# Side-chain substitutions in a minibinder against a bacterial protein tyrosine phosphatase

The target is a protein tyrosine phosphatase from an Acidobacteriota bacterium.

Target sequence: MEDPAREHILFVCTANVDRSRTAEDLYRDDPRFEVRSAGTAPFAKNPLTRELLQWADRVFVMCEKEDRHHTLIKLRFPDTDRPVVDLDVEDRWPRGDPELVRRVLRSLRPYLGAPRQKGDRRH

Starting binder, 67 residues: MKEITIRLRKDKKSDEYLVKINDPVVPVTKRSFKNLIKILREKLGPKVSDKNVVIKVKDGKVELIEQ

The site consists mostly of loops. The target's Ala41, Pro42 and Phe43 form a hydrophobic patch, Leu72 and Leu75 offer more nonpolar surface on a helix, and Asp18 and Asp91 provide acidic partners for polar side chains.

All structures here are modelled, so every effect on binding is a prediction rather than a measurement. Each mutant is compared with the parent sequence, meaning the best design so far.

## L40Y

Tyrosine replaces Leu40 in the binder's helix, and the modelled interface deteriorates sharply. Leucine rests against the target's Phe43, whereas the mutant cannot be placed reliably on the target. The larger, hydroxyl-bearing ring may not fit, although there are no dependable new contacts to confirm this.

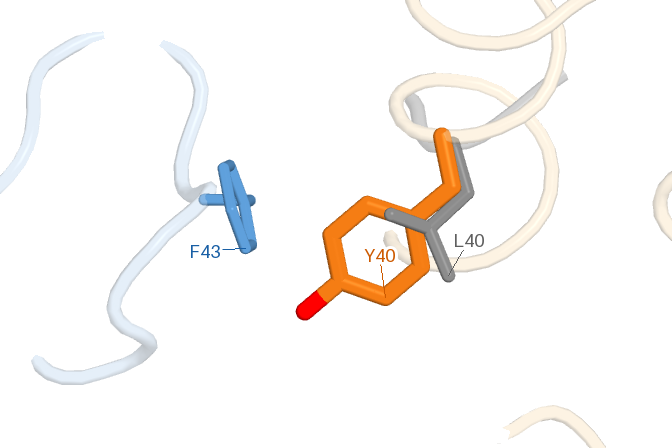
L40Y beside target Phe43, with the old side chain gray, the new one orange and target residues blue. Only one of the repeated predictions is pictured each time, with dashes for its possible hydrogen bonds; the text counts only contacts that most of the models share.

## N35L

Changing the binder's Asn35 to leucine is predicted to be very harmful. This helix residue touches the target's Val17 and hydrogen-bonds to Asp18. The mutant has no trustworthy binding orientation, plausibly because leucine, though similar in size, offers the carboxylate no hydrogen bond.

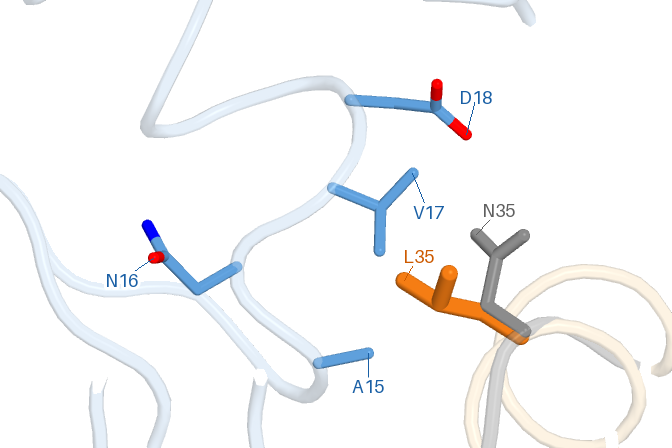
N35L, superimposed on the parent's pose, with target Ala15, Asn16, Val17 and Asp18.

## R31W

The predicted effect of tryptophan at helix position 31 is strongly negative. The binder's Arg31 forms a salt bridge with target Asp18 and lies along Asp91, Arg92, Trp93 and Pro94. Tryptophan keeps most of that packing but makes only a hydrogen bond to Asp18, and binder Thr29 loses its hold on Asp91. A positive charge appears to suit this acidic region better than a neutral ring.

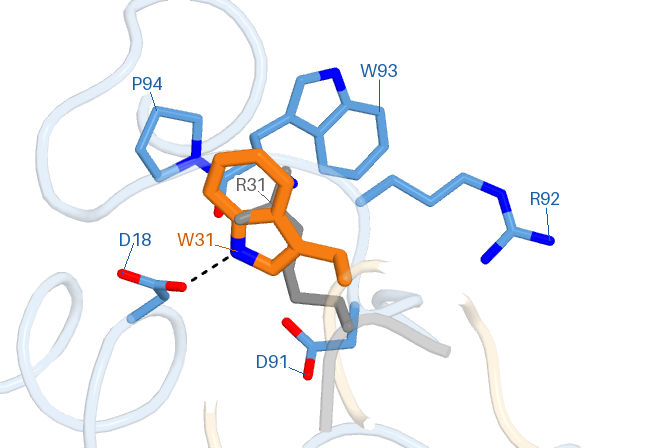
R31W with target Asp18, Asp91, Arg92, Trp93 and Pro94.

## I6V

When Ile6 in the binder's first strand is shortened to valine, the modelled interface improves. Both residues contact the target's Pro42 and Phe43. Binder Val57 now also reaches Phe43, while Arg31 loses contact with target Pro94. Removing one carbon may let neighbouring side chains settle around the ring. I6V is carried forward.

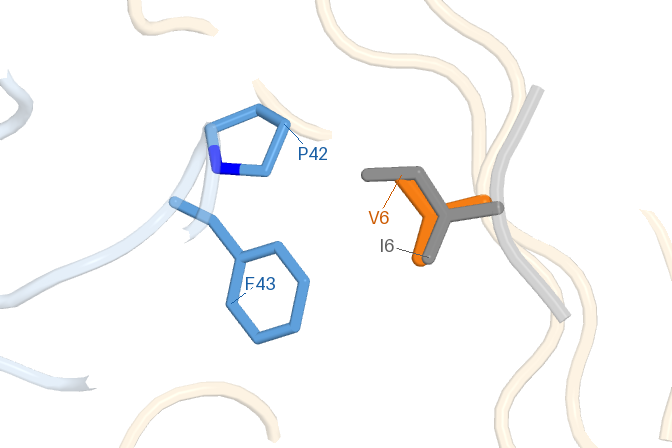
I6V beside target Pro42 and Phe43.

## L8Y

Tyrosine in place of Leu8, on the same strand, is predicted to be harmful. It still touches the target's Phe43, but binder Ile39 no longer does, and a new salt bridge from binder Arg31 to target Asp91 does not compensate. The added bulk probably disturbs the packing around Phe43.

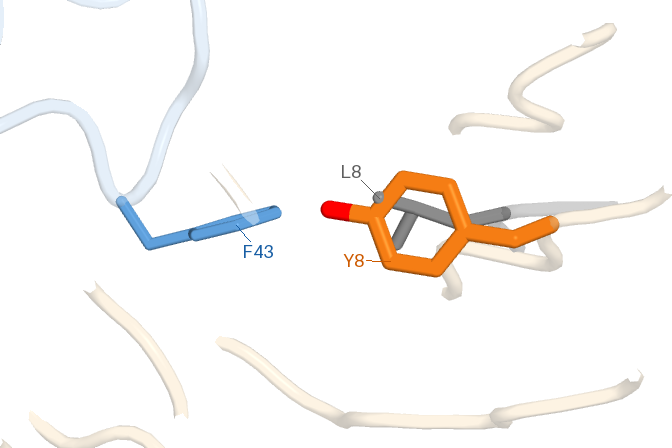
L8Y beside target Phe43.

## V57M

Replacing Val57 in the binder's fourth strand with methionine has a negative predicted effect. Either side chain meets the target's Pro42 and Phe43, so the contacts do not explain the loss. One possibility is that rigid, beta-branched valine suits the strand better.

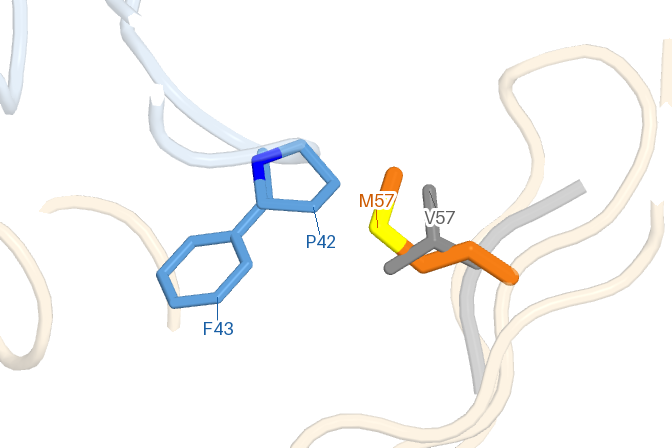
V57M beside target Pro42 and Phe43.

## L36F

With phenylalanine replacing the binder's Leu36, the modelled interface deteriorates greatly. Leucine reaches from the helix to the target's Ala15, Ala41 and Phe43; the ring trades Ala41 for Thr14. Despite some gains elsewhere, binder Leu8 loses Phe43 and Thr29 loses its hydrogen bond to target Asp91. This suggests that extra volume here shifts both the hydrophobic and the polar contacts.

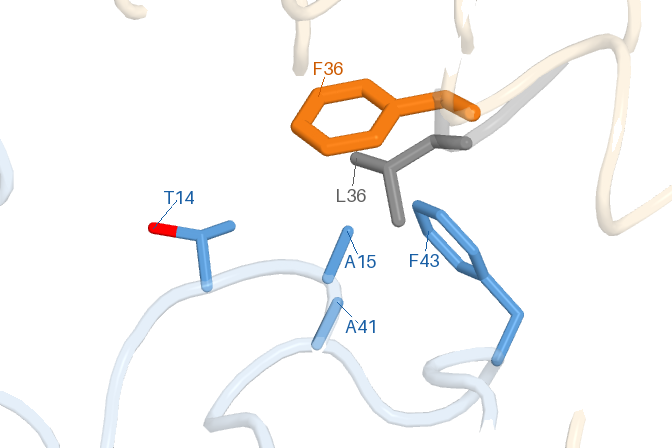
L36F among target Thr14, Ala15, Ala41 and Phe43.

## V19I

Extending Val19 in the binder's second strand to isoleucine is predicted to be helpful. Valine has no consistent contact with the target, while isoleucine just grazes Ala41. Binder Pro27 and Arg31 also gain contacts with target Arg68 and Pro94, respectively. The extra carbon may fill a small gap while preserving beta branching. V19I joins I6V in the parent sequence.

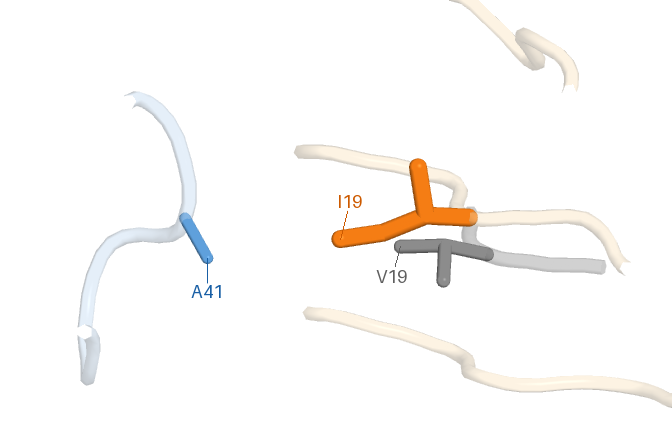
V19I near target Ala41.

## I21A

The binder's Ile21 becomes alanine, and the predicted effect is negative. From the second strand, isoleucine spans the target's Pro42 and Arg76. Alanine scarcely reaches Pro42, and binder Pro27 loses target Arg68. A methyl group seems too small to cover this surface.

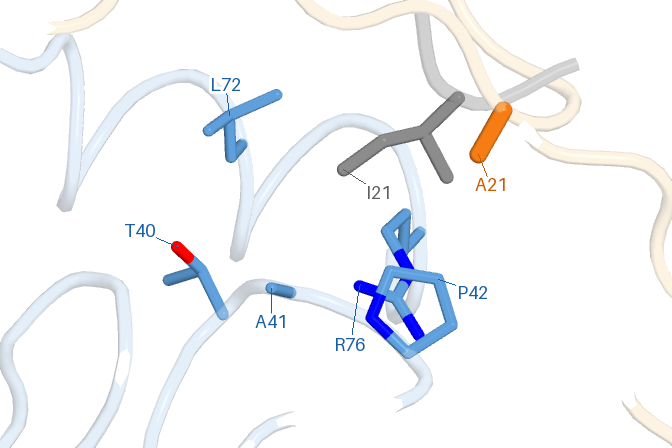
I21A with target Thr40, Ala41, Pro42, Leu72 and Arg76.

## L40M

The modelled interface deteriorates when methionine replaces the binder's Leu40. Contact with the target's Phe43 persists, leaving no obvious cause. Taken with the tyrosine mutant, the result suggests that leucine's compact shape matters as well as its hydrophobicity.

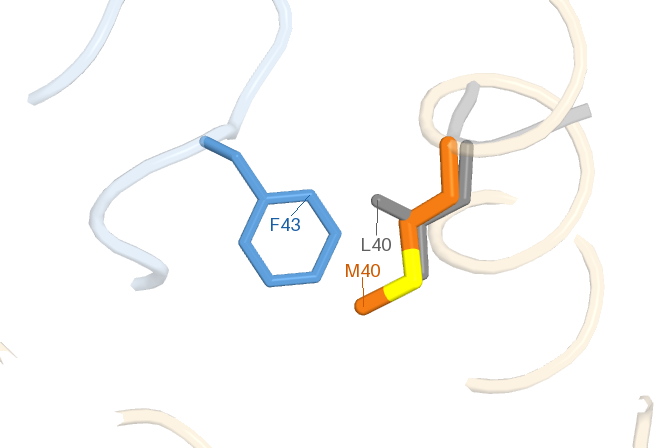
L40M beside target Phe43.

## I21L

Exchanging the binder's Ile21 for its isomer leucine is predicted to be very harmful. Leucine retains the target's Pro42 but loses Arg76. Since alanine also falls short, this position probably needs both the size and the branching of isoleucine, though the lost contact alone hardly accounts for so large an effect.

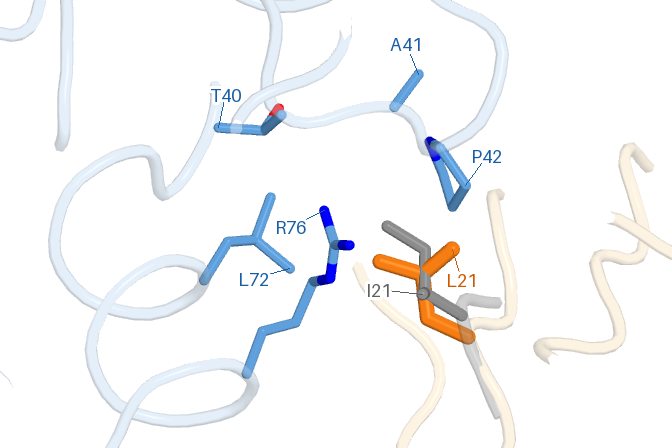
I21L with target Thr40, Ala41, Pro42, Leu72 and Arg76.

## L40R

Arginine at binder position 40 has a strongly negative predicted effect. Where leucine sits against the target's Phe43, this mutant yields no reliable arrangement of the complex. Burying a long, charged side chain among hydrophobic ones is likely to be costly.

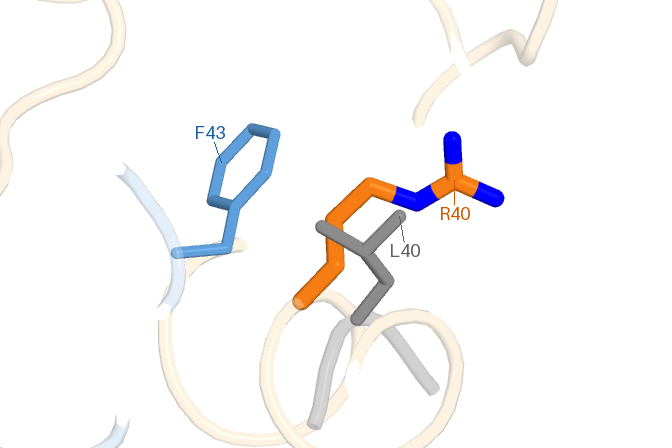
L40R beside target Phe43.

## V26L

Leucine in place of Val26, in the binder's third strand, is predicted to be harmless but brings no gain. Both residues lie against the target's Arg68 and Leu72, so the additional carbon apparently fits without finding a new partner. The parent sequence keeps valine.

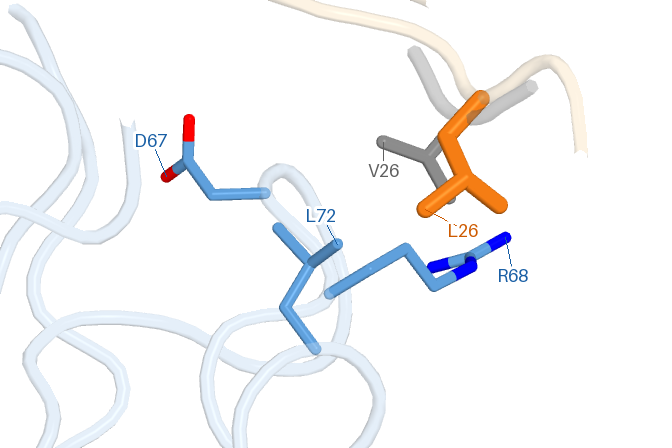
V26L with target Asp67, Arg68 and Leu72.

## P24I

Substituting isoleucine for the binder's Pro24 improves the modelled interface. The position touches the target's Leu75 before and after, while binder Ile19 now makes full contact with target Ala41. Isoleucine favors strand geometry more than proline does, which may help seat the sheet. P24I is retained.

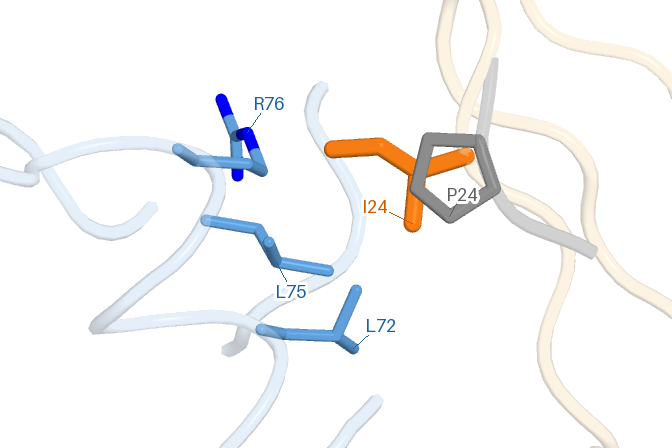
P24I with target Leu72, Leu75 and Arg76.

## V28R

When the binder's loop residue Val28 becomes arginine, the modelled interface deteriorates severely. Valine only brushes the target's Thr14, and arginine finds no lasting partner. Contacts shift toward the target's Arg68, Leu72 and Arg76, while binder Leu8, Ile19 and Ile21 lose Phe43, Ala41 and Pro42, respectively. The binder appears to tilt away from the hydrophobic patch.

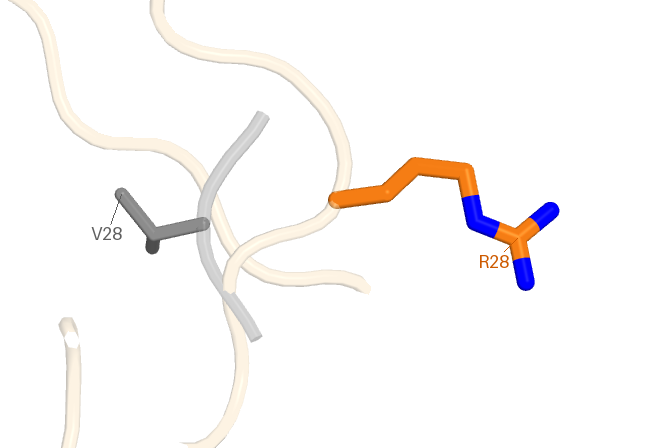
V28R, with the parent binder superimposed on the mutant's pose.

## I55F

Phenylalanine replaces Ile55 in the binder's fourth strand, and the predicted effect is neutral. The ring keeps contact with the target's Phe43, but binder Val6 and Val57 lose theirs. One large side chain may simply take over the work of its neighbours. Isoleucine stays.

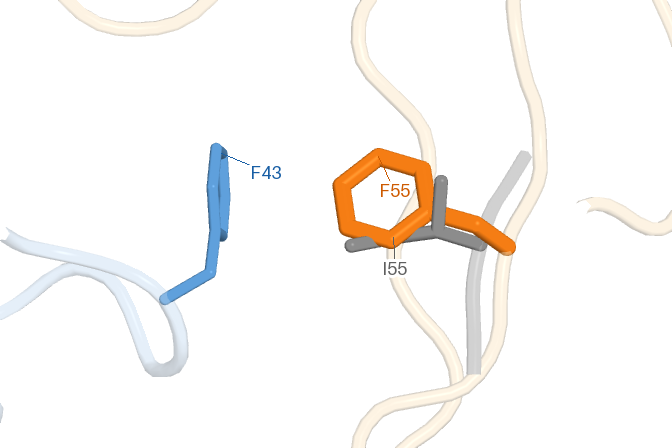
I55F beside target Phe43.

## The design with I6V, V19I and P24I

The best design carries these three strand substitutions. Its interface is modelled with confidence and is predicted to be far better than that of the starting binder.

Final sequence: MKEITVRLRKDKKSDEYLIKINDIVVPVTKRSFKNLIKILREKLGPKVSDKNVVIKVKDGKVELIEQ

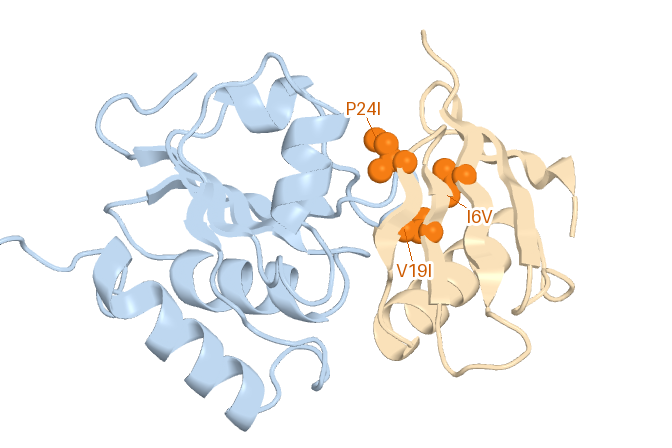
The final complex, with the target pale blue, the binder pale orange and the substituted side chains as orange spheres.

## What the target asks of a binder

The predictions favor a closely fitted aliphatic surface around the target's Ala41, Pro42 and Phe43. The binder's strands supply Ile4, Val6, Leu8, Ile19, Ile21, Ile55 and Val57, and its helix adds Leu36, Ile39 and Leu40. Isoleucine at 24 and valine or leucine at 26 extend this surface to the target's Leu75 and Leu72.

Opposite the target's Asp18 and Asp91, the models favor polar partners: the charge of Arg31 and the hydrogen bonds of Asn35, accompanied by those of Thr29 and Ser32.

The predictions argue against aromatic rings at binder positions 8, 36 and 40, methionine at 40 and 57, arginine at 28 and 40, alanine or leucine at 21, and hydrophobic replacements at 31 and 35. The predicted gains all come from small adjustments that place valine or isoleucine in the strands and leave the polar residues in place.